# Side-chain changes in a minibinder against the ribonuclease P protein component

The target was the ribonuclease P protein component from Alphaproteobacteria.

Target sequence: MIKNGDTVDKKKFLLEKITKHADYAEMKKGYKISTPGFILQGKPRTDDNLINLNVARYGITCSKRIGNAVRRNRAKRRLRSLVANILPSSGLKGWDYVLIGKINSTENLPFHILKEDLTAALTKMYHRTDKEIEKY

Starting binder sequence: MSKKFKKIVKFLKEIVKDFPKKDRKALIKILKKAKNIKELKKGFSSYKTDDPDSKEDIPYLIEYILLFQ

Every structure and effect reported here was computed rather than measured.

## Trial 1: Ile8 to Leu and Leu61 to Ile

With Ile8 changed to Leu and Leu61 to Ile, the binder's predicted affinity came out far behind that of the starting design. Ile8, in helix 1, had only grazed target Leu14, as Leu61, in helix 4, had target Ser81. The variant could not be placed reliably, and such faint contacts did not explain why.

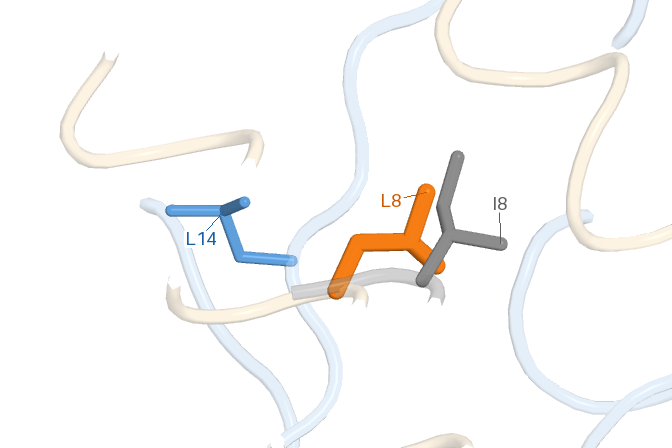
Ile8 to Leu, with the old side chain in gray, the new one in orange and target Leu14 in blue. Each close-up shows one of several predicted models, with close polar atoms joined by dashes; some don't hold up in repeat predictions, and the text doesn't count them.

## Trial 2: Pro20 to Asp and Leu67 to Asp

Changing Pro20 to Asp and Leu67 to Asp gave much weaker computed binding. Pro20, in a binder loop, had brushed target Arg77, while Leu67, in helix 4, had rested against target Lys12 and Pro88. No dependable complex emerged. A loosened loop or a charge at a nonpolar contact could have been responsible.

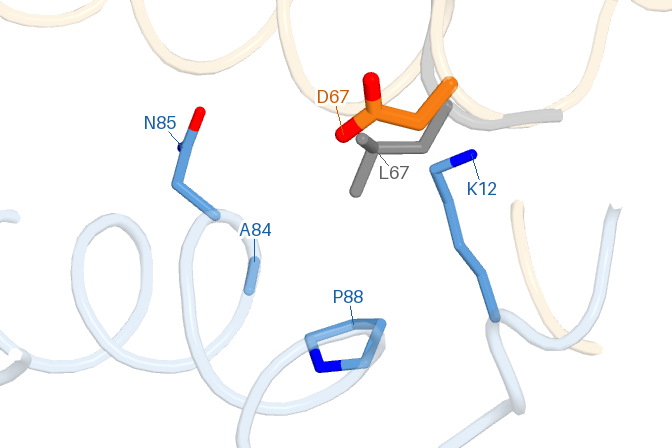
Leu67 to Asp, overlaid on the earlier pose, with target Lys12, Ala84, Asn85 and Pro88.

## Trial 3: Glu14 to Tyr

When Glu14 was changed to Tyr, the binder was predicted to bind far worse. This helix 1 glutamate had formed a salt bridge with target Lys17, and the variant's placement was uncertain. Tyrosine is neutral and bulkier, so lost charge pairing was a plausible cause.

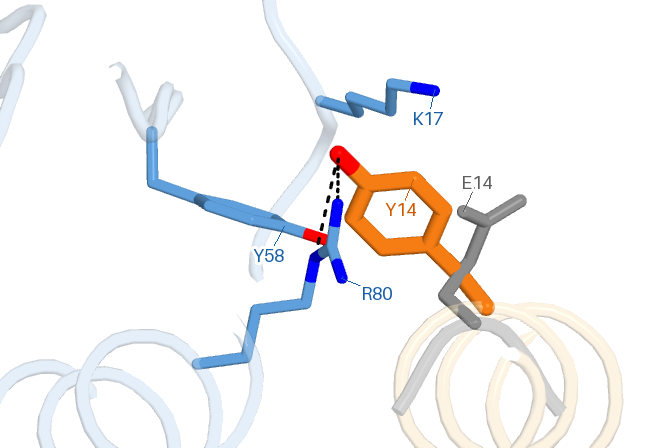
Glu14 to Tyr, with target Lys17, Tyr58 and Arg80.

## Trial 4: Glu56 to Ile and Tyr60 to Leu

The variant combining Glu56 to Ile and Tyr60 to Leu was modelled as binding far less tightly than the start. In helix 4, Glu56 had formed salt bridges with target Arg74 and Arg78, while Tyr60 had lain against target Phe111 and hydrogen-bonded through its backbone to target Asn85. No reliable pose was found, and this trial alone could not separate the changes.

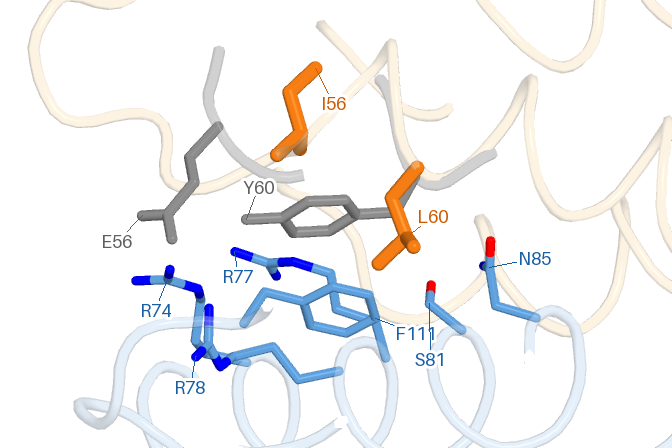
Tyr60 to Leu and Glu56 to Ile, overlaid on the earlier pose, with target Arg74, Arg77, Arg78, Ser81, Asn85 and Phe111.

## Trial 5: Asp57 to Trp

The predicted affinity of the Asp57 to Trp variant fell far behind. From helix 4, Asp57 had paired with target Arg74, Arg77 and Arg78. A large neutral ring cannot balance that cluster of positive charge, which probably explained why the variant had no convincing placement.

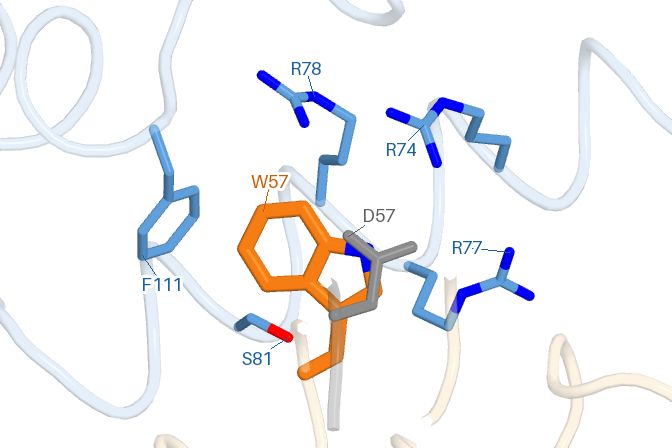
Asp57 to Trp, with target Arg74, Arg77, Arg78, Ser81 and Phe111.

## Trial 6: Tyr60 to Val

Computed binding was essentially unaltered by Tyr60 to Val. Valine still met target Phe111, suggesting that this contact needed no aromatic ring on the binder. The hydrogen bond to target Asn85 disappeared, binder Glu56 lost its bridge to target Arg78, and binder Leu67 left target Lys12 and Pro88. The change was not kept.

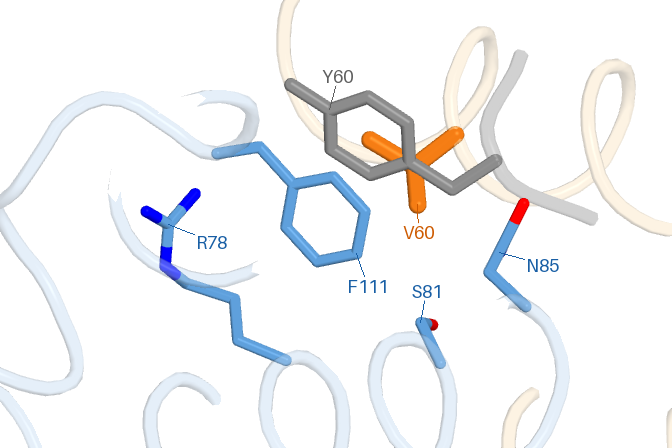
Tyr60 to Val, with target Arg78, Ser81, Asn85 and Phe111.

## Trial 7: Phe68 to Arg

Once Phe68 was changed to Arg, the binder was expected to bind much worse. The ring, in helix 4, had leaned on target Leu14, and the variant could not be positioned with confidence. A charged side chain presumably made a poor partner for that leucine.

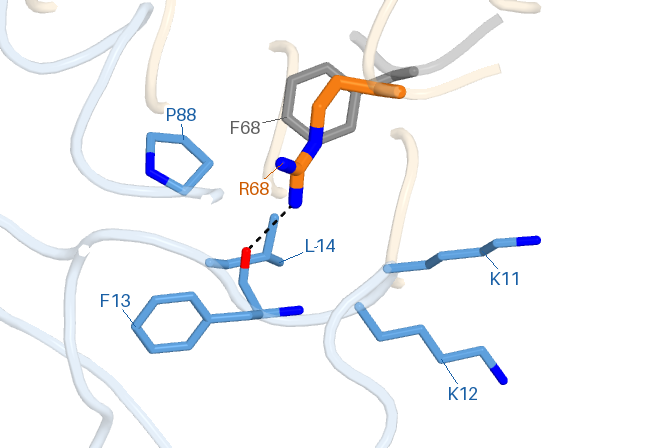
Phe68 to Arg, with target Lys11, Lys12, Phe13, Leu14 and Pro88.

## Trial 8: Glu63 to Asp

The Glu63 to Asp variant was predicted to bind about as tightly as the start. The shorter acid in helix 4 gave up a salt bridge to target Lys115 and just reached target Asn85. Binder Asp57 also lost its bridge to target Arg78. New packing of binder Glu14 against target Lys17, and binder Tyr60 against target Ser81, may have compensated. Glu63 was retained.

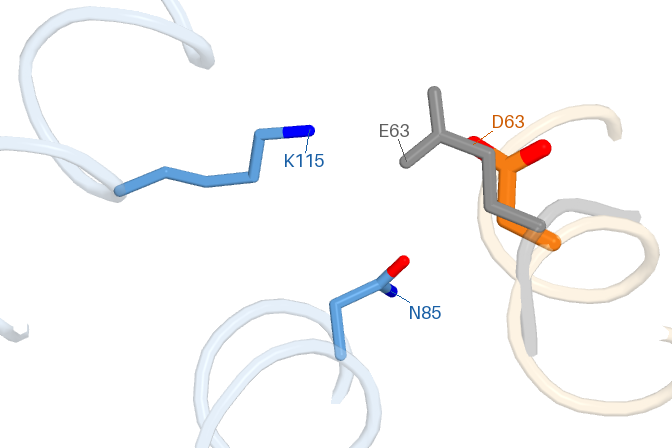
Glu63 to Asp, with target Asn85 and Lys115.

## Trial 9: Phe19 to Trp and Tyr60 to Pro

With Phe19 changed to Trp and Tyr60 to Pro, modelled affinity came out behind. In the binder's loop, Trp19 lay against target Arg77 as phenylalanine had. However, the binder sat differently, with Pro60 skimming target Ala69, Val70 and Asn73 instead of meeting Asn85 and Phe111. Neither change could be singled out as the cause.

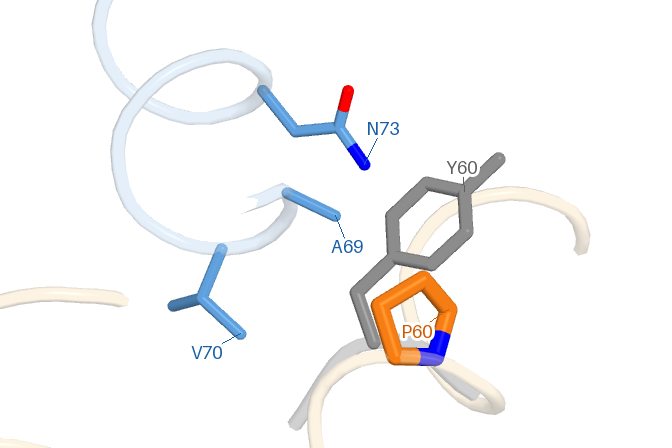
Tyr60 to Pro, with the old binder overlaid on the new pose beside target Ala69, Val70 and Asn73.

## Trial 10: Leu67 to Trp

Weaker binding was computed for Leu67 to Trp. Tryptophan traded target Lys12 and Pro88 for Lys10 and Ser89, adding a hydrogen bond to the Lys10 backbone, while binder Asp57 lost its bridge to target Arg78. The new contacts apparently did not repay those lost.

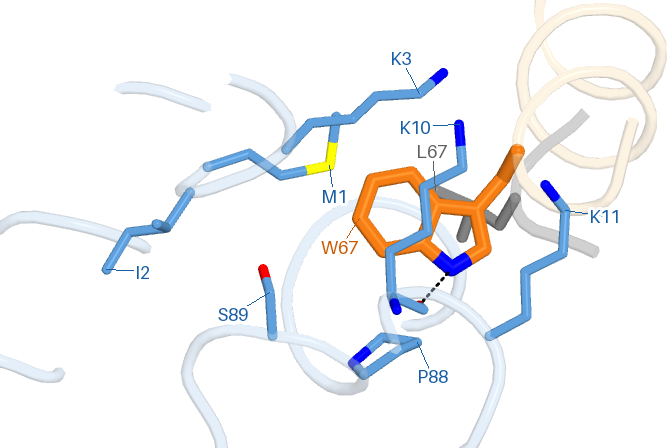
Leu67 to Trp, with target residues including Lys10, Pro88 and Ser89.

## Trial 11: Ile8 to Val and Tyr64 to Arg

When Ile8 was changed to Val and Tyr64 to Arg, the binder was predicted to bind far worse. Ile8 had scarcely reached target Leu14, whereas Tyr64, in helix 4, had covered target Ala84. No trustworthy pose remained. Charge beside the alanine may have been costly, although the smaller valine could also have disturbed the binder's fold.

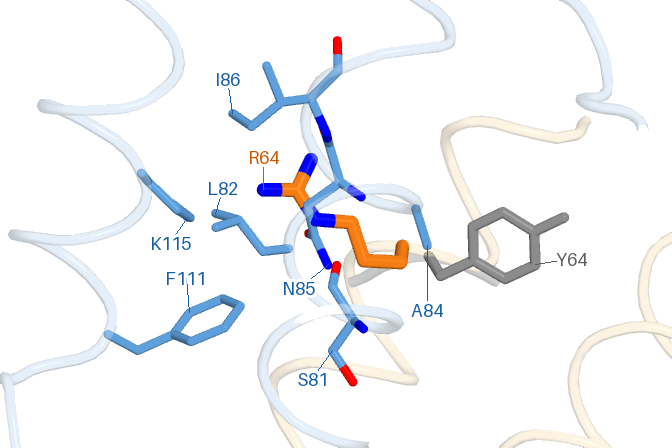
Tyr64 to Arg, overlaid on the earlier pose, with target residues including Ser81, Ala84 and Asn85.

## Trial 12: Glu56 to Gly and Leu67 to Thr

The variant carrying Glu56 to Gly and Leu67 to Thr was expected to bind far less tightly than the start, still the best design so far. Its placement was unresolved. It lacked both the acid that had paired with target Arg74 and Arg78 and the leucine that had met target Lys12 and Pro88. Both replacements also favor helices less, which may have added to the cost.

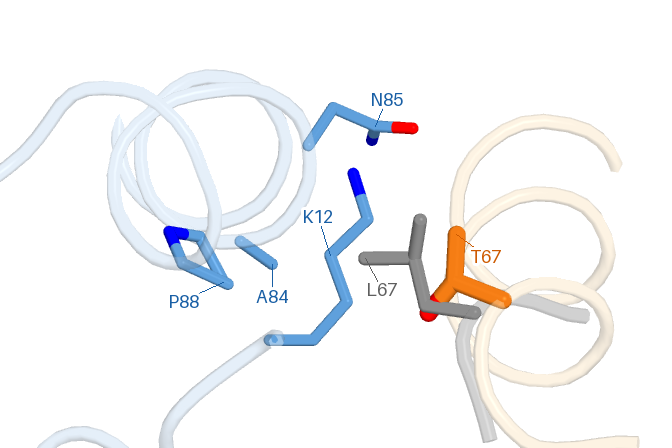
Leu67 to Thr, with target Lys12, Ala84, Asn85 and Pro88.

## Trial 13: Tyr60 to Leu

The predicted affinity for Tyr60 to Leu alone came out far ahead, making this the best design so far. Leucine kept the contact with target Phe111 and added one with Ser81. A closer fit perhaps outweighed losing the hydrogen bond to target Asn85, the bridge from binder Glu56 to target Arg78, and the contact of binder Leu67 with target Pro88. The result also implicated Glu56 to Ile in the outcome of trial 4.

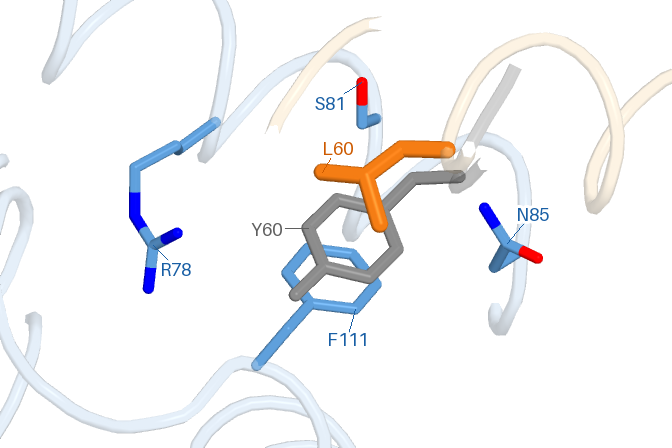
Tyr60 to Leu, with target Arg78, Ser81, Asn85 and Phe111.

## Trial 14: Phe68 to Tyr

Made on the Leu60 design, Phe68 to Tyr gave weaker computed binding. The ring exchanged target Leu14 for Lys12, possibly because its new hydroxyl preferred polar surroundings. Like the arginine tried there, tyrosine suggested that a wholly nonpolar side chain suited this position, and Phe68 stayed.

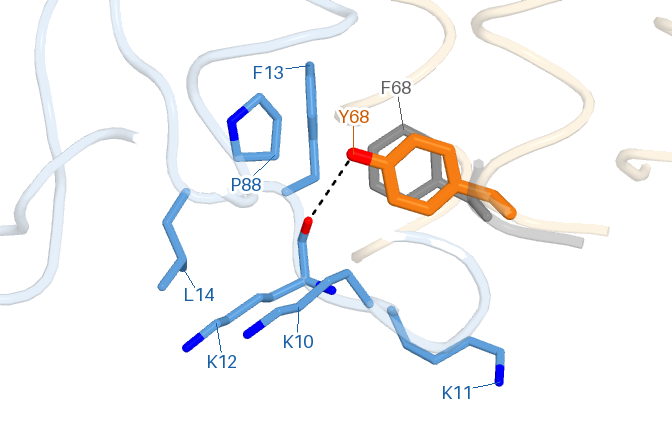
Phe68 to Tyr, with target residues including Lys12, Phe13 and Leu14.

## Trial 15: Leu60 to Pro and Tyr64 to Phe

With Leu60 changed to Pro and Tyr64 to Phe, the binder was predicted to bind better, and both changes were carried forward. Pro60 gave up packing against target Ser81, kept Phe111 and restored the backbone hydrogen bond to Asn85. Phe64 covered target Ala84 as tyrosine had, and binder Asp57 gained packing against target Arg78. Neither change could take sole credit. Proline had accompanied a predicted loss in trial 9, so the accompanying change probably mattered.

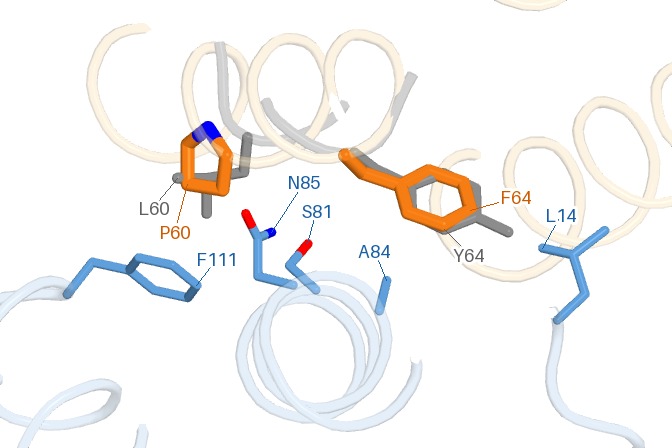
Leu60 to Pro and Tyr64 to Phe, with target Leu14, Ser81, Ala84, Asn85 and Phe111.

## Trial 16: Pro20 to Gly

The Pro20 to Gly variant was modelled as binding far less tightly than the best design so far. It had no credible placement, which proline's marginal contact with target Arg77 did not explain. Proline may instead have held the binder's loop in shape, a reading consistent with trial 2.

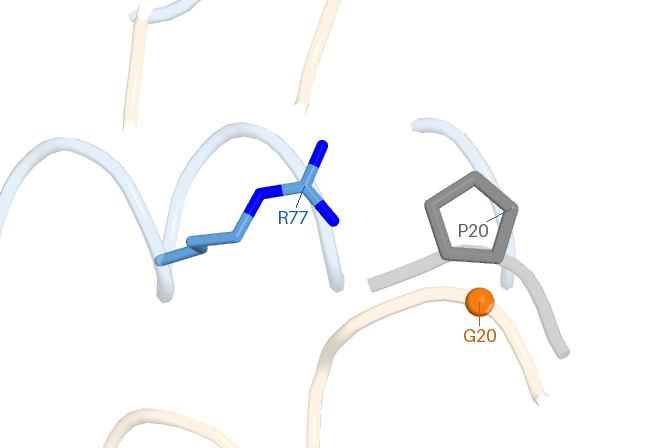
Pro20 to Gly, with target Arg77.

## Trial 17: Phe11 to Ser and Phe19 to His

After Phe11 was changed to Ser and Phe19 to His, predicted affinity trailed far behind. Phe11, in helix 1, had nestled among target Leu15, Tyr58 and Ala84, whereas serine offered only a hydrogen bond to the Leu15 backbone. His19 still met target Arg77, and binder Asp18 and Phe68 gained packing against target Arg77 and Lys12, respectively. Losing the Phe11 ring seemed the likelier cause, though it was not tested alone.

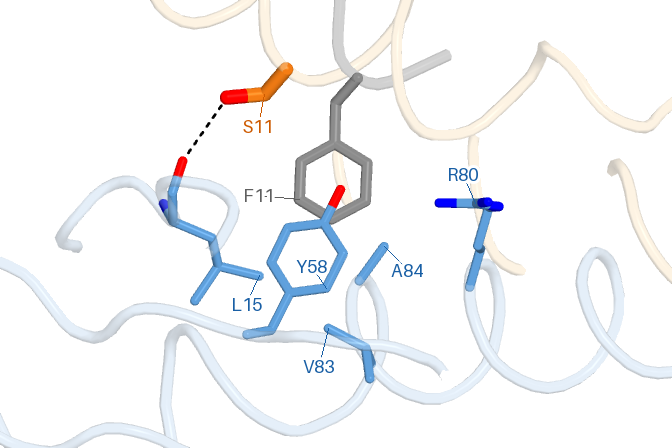
Phe11 to Ser, with target Leu15, Tyr58, Arg80, Val83 and Ala84.

## Trial 18: Glu14 to Trp and Glu56 to Gln

Much weaker binding was computed for Glu14 to Trp together with Glu56 to Gln. The glutamates had formed salt bridges with target Lys17 and Arg74, respectively, and the variant yielded no reliable complex. As in earlier trials at these positions, removing negative charge was a plausible explanation.

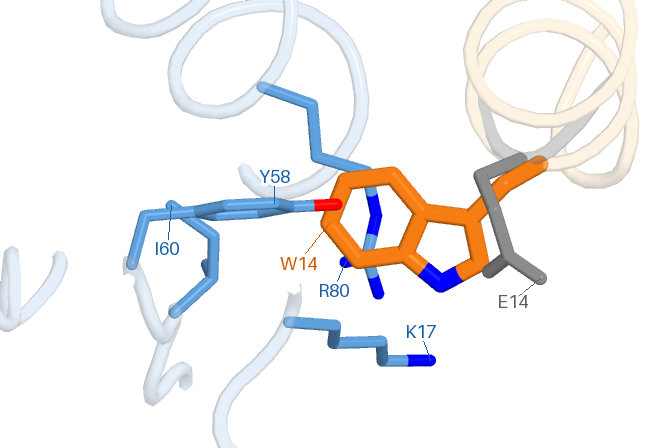
Glu14 to Trp, overlaid on the earlier pose, with target Lys17, Tyr58, Ile60 and Arg80.

## The final design: Tyr60 to Pro and Tyr64 to Phe

The best design overall came from trial 15. It differed from the start only by Tyr60 to Pro and Tyr64 to Phe, yet was predicted to bind far more tightly, with a confidently modelled interface.

Final binder sequence: MSKKFKKIVKFLKEIVKDFPKKDRKALIKILKKAKNIKELKKGFSSYKTDDPDSKEDIPPLIEFILLFQ

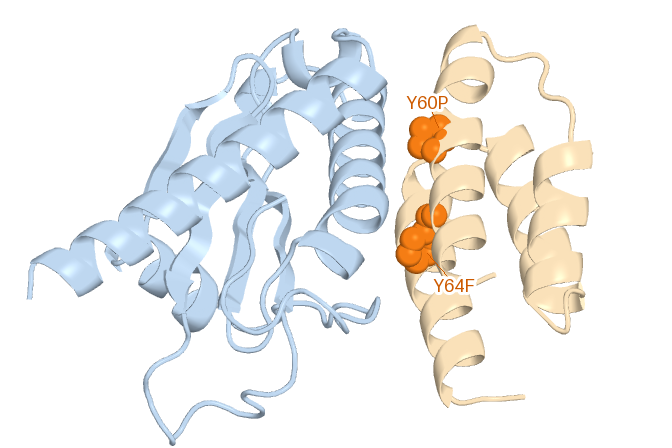
The final complex, with the target in pale blue, the binder in pale orange and the changed side chains, Pro60 and Phe64, as orange spheres.

The predictions favored acidic binder residues opposite the target's basic ones: Glu14 at Lys17, Glu56 at Arg74, and Asp57 among Arg74, Arg77 and Arg78. Binder Asp18 and Asp53 also formed salt bridges but were never varied, while position 63 tolerated a shorter acid.

They also favored nonpolar packing, with binder Phe11 against target Leu15, Tyr58 and Ala84, Phe68 retained where it had first met target Leu14, and an aromatic ring at binder position 64 over target Ala84. Leucine remained the preferred residue at binder position 67. Position 60, facing target Phe111, offered room for improvement through leucine, or through proline combined with Phe64.

The changes to avoid, by these predictions, were neutralizing the acids at binder positions 14, 56 and 57, replacing Pro20, enlarging Leu67 to Trp, and putting polar or charged groups into the nonpolar contacts, although several of these cautions rested on paired changes.